# Reshaping a minibinder's interface with a chagasin family inhibitor

The starting design was a helical minibinder of 90 residues, and its target was the chagasin family peptidase inhibitor I42 from Nocardioides.

Target sequence: MSSTRPRVHVVEDPAAGQVVELSAGSQLELRFRRRFSGGTWQVSGRPGHLVPLVEDSHEITFLVFSGPGEGHEAPLRLVRRRDTQGDPYEVRELRVVCAG

Starting design: HNHFEKLVEKHVEKVFDGSKRARELMAQFDEAAKNKDYDRIDETYKDLKAESDRLAEQVAKDNPGISLKEAKAKQQEYLVEQMAKIAAAN

In silico complex, binder last:
């Protein structure tokens, strides 16, 4: 076994304004509940310290880097659309804080 | 984990570690991470992803029991492990 194991932090149905604190080198996995059908979530605005690894119909995964400084992180902006060309009908912003 | 999967994983590591292109890109990625140059991190990751996919084509050719899709997934997994080490170090 290698000395480093990937840390995956799972957030189910991220809340608007949610603050997530992670260490650098962690993965952030967003999962979206399917009970209320209609539309898919997409990344509309991505802070630089999050590198997208997977963007699927109900799962979005990032590798997390150290951010630009405490309190200066751009929000992770998620939008929900019924089709890829439509206007979003729901928006959520999260703050991903990486102290390390 | 079965023996075949472990052989493929070692082959994935070998082709990545032996790629001059991957080595050069990882050095650029490391420098970008050190400087918190997020635009360059993003650009370099895109190039690394493309190289990873190219290397996976070779892995799939050399291991007929694995599909190209599976090879790309395993190659991507190794790439992410290397990037995570750099991210954790900075």
């Amino acid at each position: 076994m290698s000395s480093t194991r990937p840390r995956v932090h799972v957030v189910e149905d991220p809340a608007a304004g949610q603050v997530v604190e992670l260490s650098a080198g962690s993965q952030l996995e967003l999962r979206f509940r399917r009970r209320f059908s209609g539309g898919t979530w997409q990344v509309s605005g991505r802070p630089g310290h999050l590198v997208p690894l997977v963007e699927d119909s109900h799962e979005i995964t990032f590798l997390v880097f150290s951010g630009p400084g405490e309190g200066h992180e751009a929000p992770l902006r998620l939008v929900r659309r019924r089709d890829t060309q439509g206007d979003p009908y729901e928006v959520r912003e999260l703050r991903v804080v990486c102290a390390g | 984990h079965n023996h075949f999967e472990k052989l493929v994983e070692k082959h994935v590591e070998k082709v990545f570690d032996g790629s001059k292109r991957a080595r050069e890109l990882m050095a650029q990625f490391d420098e970008a991470a050190k400087n918190k140059d997020y635009d360059r991190i993003d650009e370099t990751y895109k190039d690394l992803k493309a190289e990873s996919d190219r290397l996976a084509e070779q892995v799939a050719k050399d291991n007929p029991g694995i599909s190209l899709k599976e090879a790309k997934a395993k190659q991507q997994e190794y790439l992410v492990e290397q990037m995570a080490k750099i991210a954790a170090a900075n």

All structures and outcomes described here were computed, and none was measured in an assay.

The binder lay across the target's strands and adjoining loops. Binder residues F29 and A33 in helix 2, I41 in helix 3 and A87 in helix 4 gathered around the target's F65. Along helix 3, Y38 rested against target G48 and H49 and hydrogen-bonded to the backbone of target S66, D42 formed a salt bridge with target R46, and Y45 covered target V51 and L53. Along helix 4, V80 met target Q27 and L53, M83 met target L63, and A84 sat against target G25.

Each variant carried one replacement in the binder and was compared with the reference, the best design up to that point.

## Helix 4 and the target's strands

K85Q replaced a helix 4 lysine that had no lasting contact with the target. With the binder carrying it, affinity was predicted to rise. The glutamine made no lasting contact either, so the contacts did not explain the gain. K85Q became part of the reference.

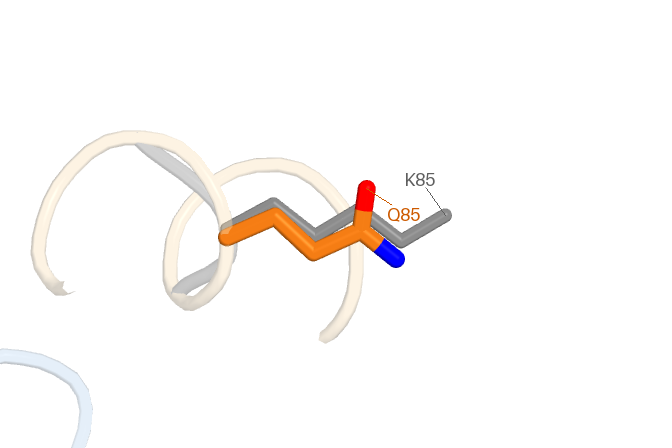
K85Q, with the old side chain in gray and the new in orange; target residues, blue in close-ups, are too distant to be drawn here. Here and below, any dashes link polar atoms that lie close in one sampled model; only those that persist from model to model count as bonds in the text.

A84F put an aromatic ring in place of the helix 4 alanine that sat against target G25. In its presence, modelled binding appeared greatly diminished. The binder could no longer be placed on the target with confidence. Alanine facing glycine lets two backbones approach closely, and that spacing probably left no room for phenylalanine. A84 stayed.

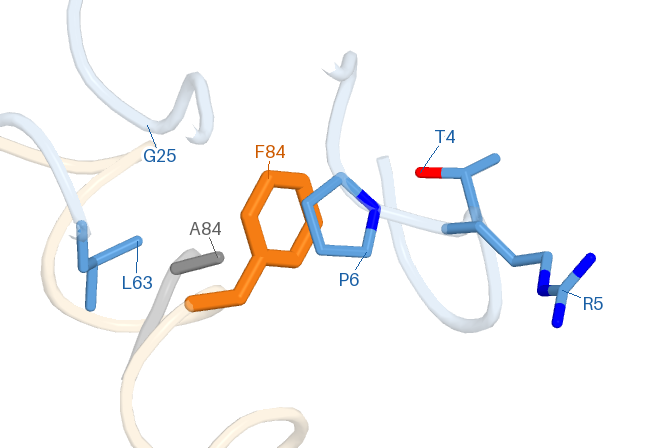
A84F, with target residues T4, R5, P6, G25 and L63.

Y45W enlarged the helix 3 ring that covered target V51 and L53. The prediction: no real change in binding. Tryptophan covered the same residues and added a hydrogen bond to the backbone of target P52. Either aromatic ring seemed able to serve this hydrophobic patch, and the reference kept tyrosine.

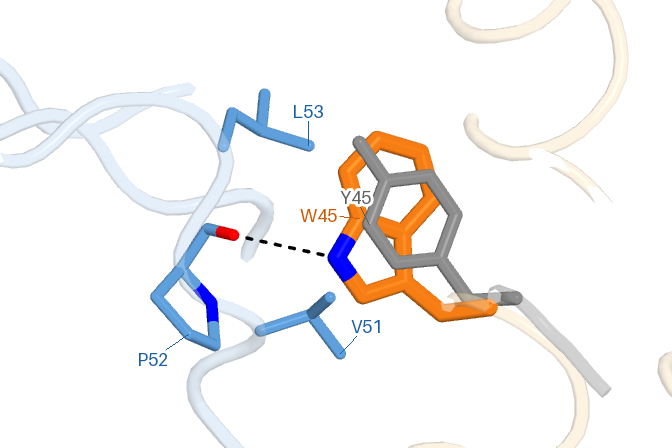
Y45W, with target residues V51, P52 and L53.

E81P replaced a helix 4 glutamate that leaned on target R5. The short version from the modelling was likely no change. Proline only grazed target S3 and T4, and binder A84 lost its contact with target G25. Proline often disturbs a helix, but any distortion here apparently cost little. It was not carried forward.

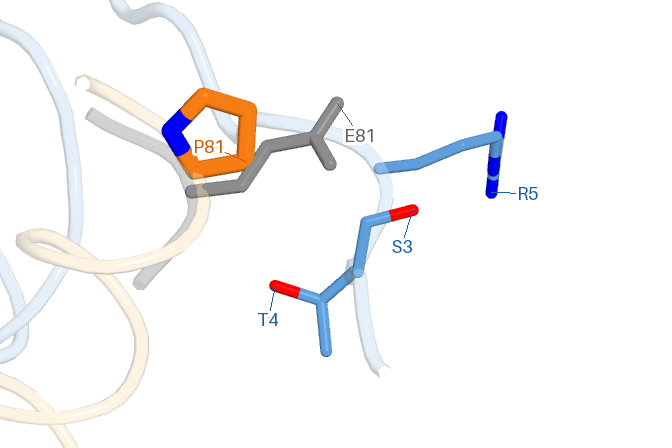
E81P, with target residues S3, T4 and R5.

M83Y exchanged the helix 4 methionine lying against target L63 for tyrosine. Its effect on binding was evaluated, and the computed call was strongly unfavorable. Tyrosine still reached target L63, which binder A87 now also touched, while binder A84 left target G25. A rigid ring may have shifted the helix where flexible methionine had fitted neatly. M83 was retained.

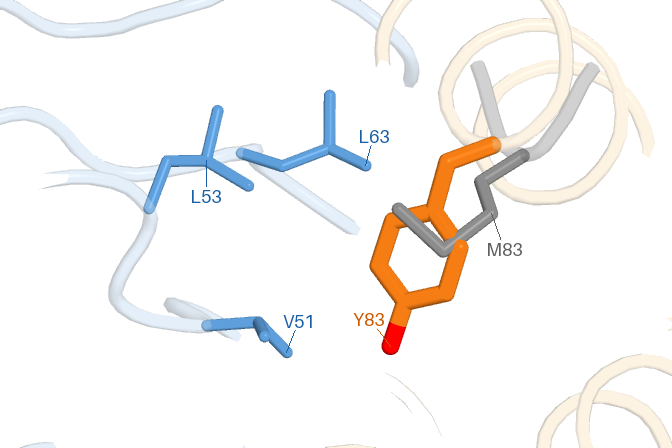
M83Y, with target residues V51, L53 and L63.

## Around the target's F65 and S66

Y38P removed the helix 3 tyrosine that rested on target G48 and H49 and bonded to the backbone of target S66. With this on the binder, predicted binding was down against the reference. Of those partners, proline kept only G48. New contacts from binder I41 to target V51 and from binder A87 to target L63 apparently could not make up for the missing ring and hydrogen bond. Y38 stayed.

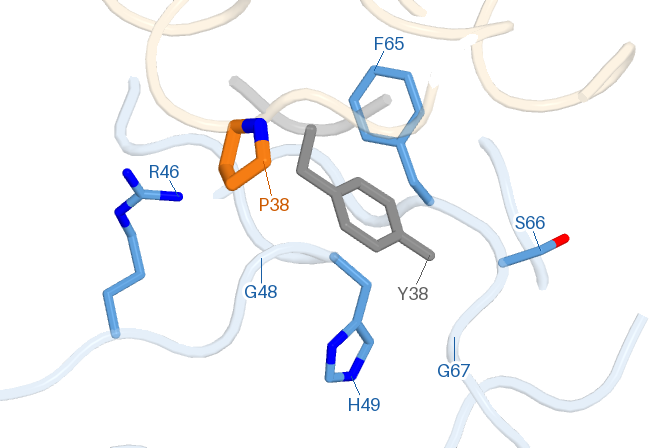
Y38P, with target residues including G48, H49, F65 and S66.

N90T changed the binder's C-terminal residue, whose backbone hydrogen-bonded to target S66. With threonine there, affinity was expected to hold steady. The new residue only brushed target S66, suggesting that this terminal bond contributed little. The reference was unchanged.

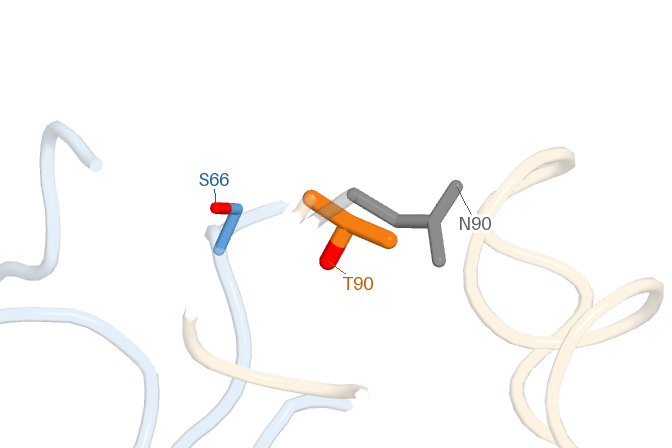
N90T, with target residue S66.

A87M lengthened the small helix 4 side chain beside target F65. In its presence, computed binding appeared sharply reduced. Methionine reached target L63, V64 and F65, while binder Y38 gained contact with target F65 and lost its bond to target S66. The long side chain may have disturbed the seating of that loop, so that wider contact came with a poorer fit. The variant was dropped.

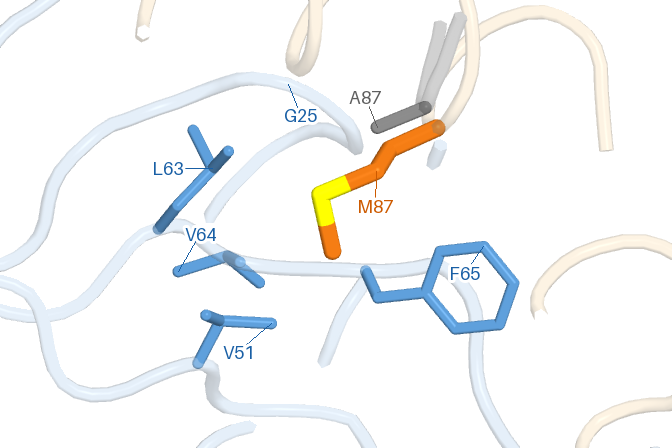
A87M, with target residues including L63, V64 and F65.

I41Y put a ring in place of the helix 3 isoleucine that pressed against target F65. The prediction: a much worse binder. Tyrosine kept that contact and also reached target V51, so lost contacts did not account for the fall. The space probably suited a compact aliphatic group better than a long ring with a polar tip. I41 remained.

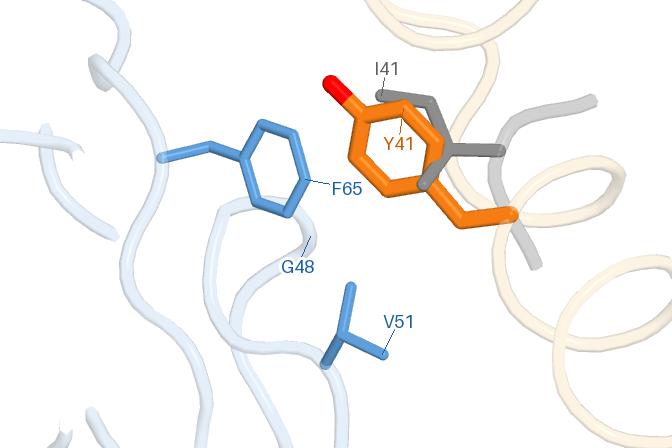
I41Y, with target residues G48, V51 and F65.

## Helix 4, helix 1 and the C-terminus

Q76F replaced a helix 4 glutamine that had no persistent contact with the target. In short, the prediction was likely better binding. Phenylalanine settled against target L53, binder Y45 gained a hydrogen bond to the backbone of target P52, and binder A84 lost touch with target G25. Covering more of the hydrophobic leucine was the likely benefit. Q76F joined K85Q in the reference.

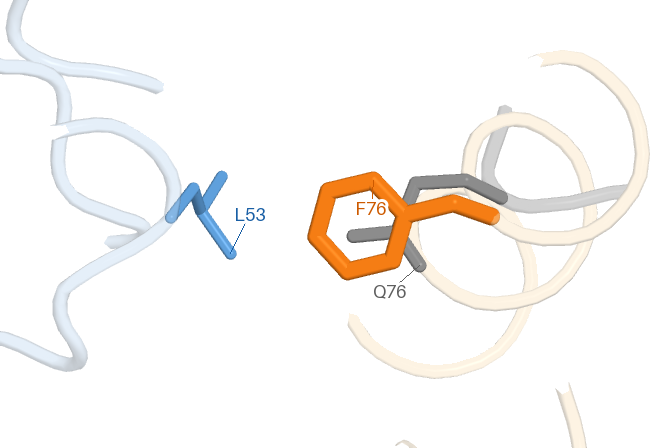
Q76F, with target residue L53.

H11N changed a helix 1 histidine with no regular partner on the target. When its effect on binding was computed, the call was neutral. Asparagine found no partner either, as would be expected for a position away from the interface. It was not adopted.

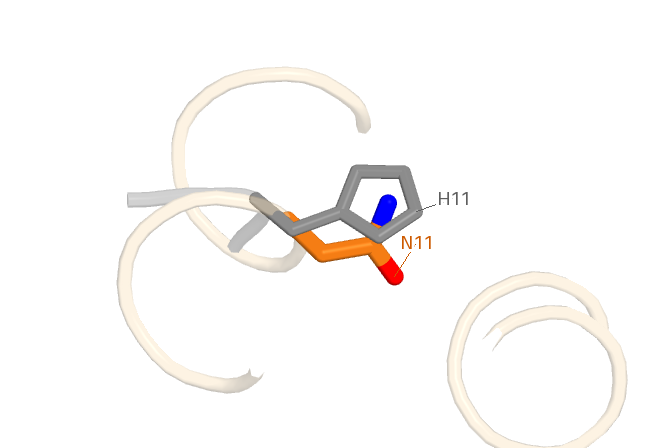
H11N, with no target residue near enough to be drawn.

N90A replaced the terminal asparagine whose backbone bonded to target S66. With alanine on the binder, predicted binding was flat against the reference. Alanine made only glancing contact with target S66, binder A84 regained target G25, and binder Y45 lost its bond to target P52. Neither hydrogen bond seemed essential. The reference kept N90.

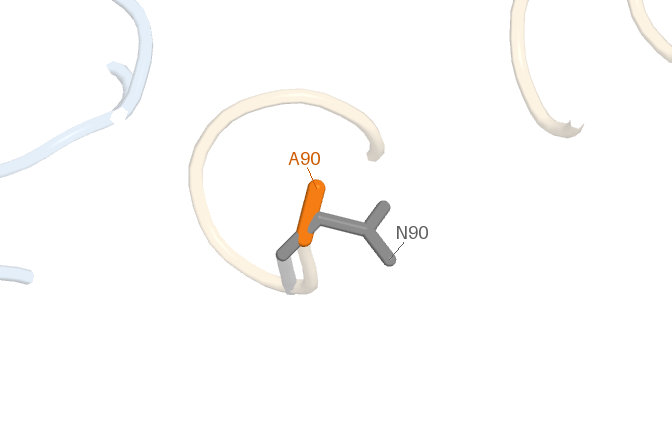
N90A, with no target residue close enough to be shown.

M83P substituted proline for the helix 4 methionine on target L63. With the binder carrying it, affinity was predicted to fall steeply. No reliable binding arrangement emerged. Proline lacks both methionine's reach and the backbone NH that a helix uses for hydrogen bonding, and either deficit could have mattered. Together with M83Y, this suggested a need for a flexible, helix-compatible hydrophobic residue. M83 stayed.

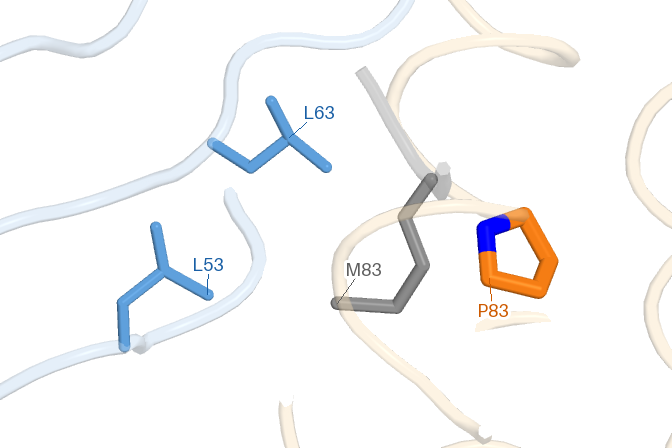
M83P, with target residues L53 and L63.

A88G removed the methyl group of a helix 4 alanine that skimmed target A24 and G25. In its presence, modelled binding appeared unaffected. Glycine skimmed the same residues, so the methyl had probably added little at this edge. The replacement was not kept.

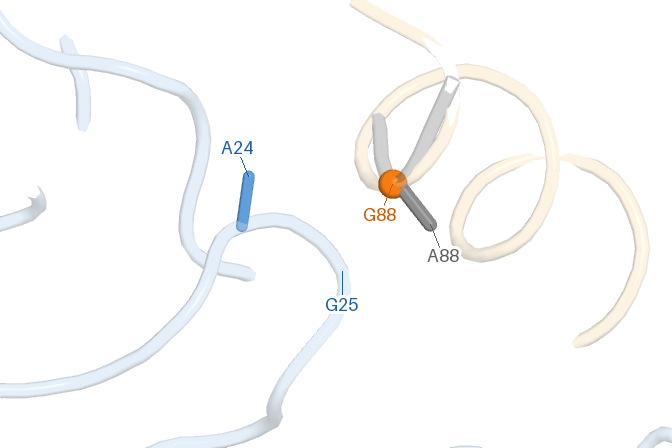
A88G, with target residues A24 and G25.

## The side chains facing the target's F65 and L53

I41W exchanged the helix 3 isoleucine against target F65 for tryptophan. The computed result: a far worse binder. Tryptophan touched target V51 and F65, and binder A84 regained target G25. However, binder Y38 lost its contact with target H49, and both it and binder N90 lost their bonds to target S66. As with tyrosine, excess bulk was the likely problem, here apparently displacing neighboring contacts. I41 was retained.

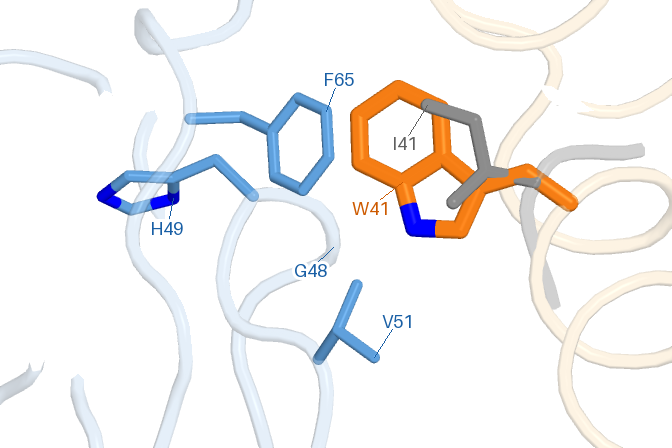
I41W, with target residues G48, H49, V51 and F65.

F76A trimmed the helix 4 ring on target L53 to a methyl group. The short version of the prediction was likely much worse binding. Alanine held no contact with the target, and binder Y45 lost its bond to target P52. That bond had also vanished in the neutral N90A variant, which pointed to the missing ring as the main cause. F76 stayed.

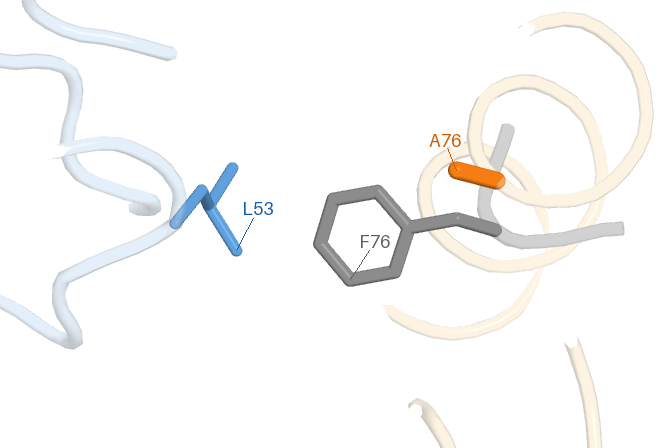
F76A, with target residue L53.

F29L put leucine in place of the helix 2 phenylalanine that touched target F65. Its effect on binding was evaluated, and the predicted call was favorable. Leucine kept the contact, while binder A84 now met target P6 and G25. A smaller hydrophobic side chain may have let the helices settle more snugly on the target. F29L entered the reference alongside Q76F and K85Q.

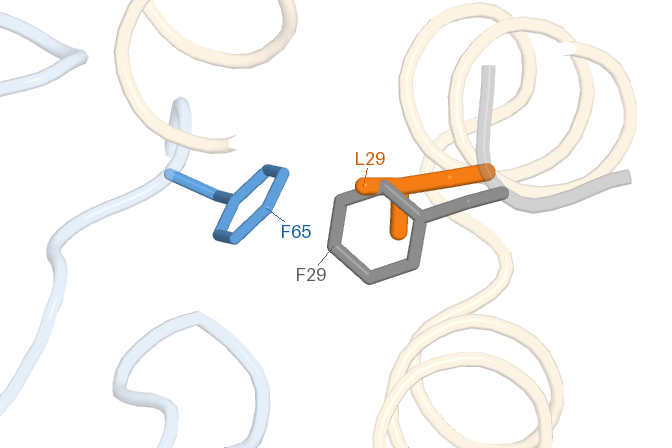
F29L, with target residue F65.

A87L placed a branched side chain where the helix 4 alanine met target F65. With it on the binder, computed binding was level with the reference. Leucine touched target A24, G25, L63 and F65, but hydrogen bonds were lost from binder Y38 to target G67, binder Y45 to target P52, and binder N90 to target S66. Gains and losses may have cancelled. Unlike methionine, leucine spared the bond from binder Y38 to target S66, so shape may have mattered more than size, although the two were tried on different references. A87 remained.

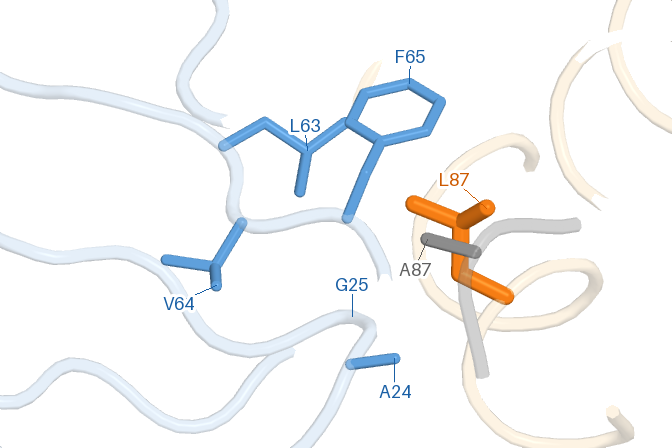
A87L, with target residues A24, G25, L63, V64 and F65.

## The whole interface

The best design overall was F29L/Q76F/K85Q. It was predicted to bind far better than the starting design, and its interface was modelled with confidence.

Final design: HNHFEKLVEKHVEKVFDGSKRARELMAQLDEAAKNKDYDRIDETYKDLKAESDRLAEQVAKDNPGISLKEAKAKQFEYLVEQMAQIAAAN

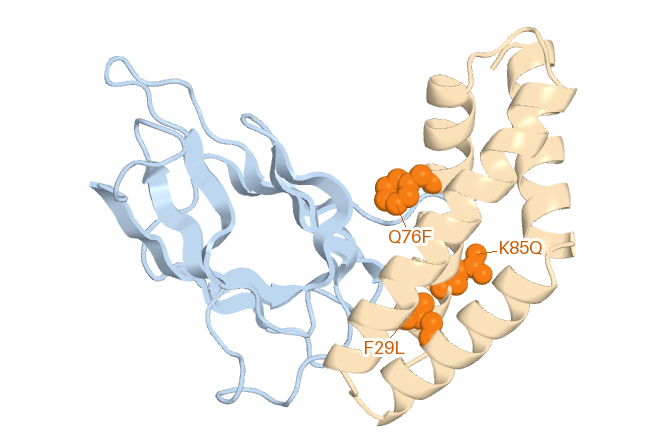
The whole final complex, with the target in pale blue, the binder in pale orange and the side chains of F29L/Q76F/K85Q as orange spheres.

The predictions favored a closely fitted hydrophobic surface over the target's F65, L63, V51 and L53. Around target F65, that meant modest binder side chains: leucine at 29 and isoleucine at 41, alongside alanines at 33 and 87, with leucine also tolerated at 87. The patch around target L53 suited aromatic rings, with phenylalanine at binder position 76 and tyrosine or tryptophan at 45. Binder M83 supplied a flexible partner for target L63, and binder A84 a small one for target G25.

Among the polar contacts, the predictions favored keeping binder Y38 bonded to the backbone of target S66, since every variant that lost this bond fared worse. The salt bridge from binder D42 to target R46 persisted, and the final model also had hydrogen bonds from binder K36 to target G67 and from binder E81 to target S3, though their value was not established. The replacements tried at binder positions 11, 81, 88 and 90 made little difference, and glutamine at 85 was favored without a visible reason.

What the predictions argued against in the binder was a large ring at 41, 83 or 84, methionine at 87, proline at 38 or 83, and loss of the ring at 76. They favored extending hydrophobic cover over the target's L53 while leaving its F65 uncrowded.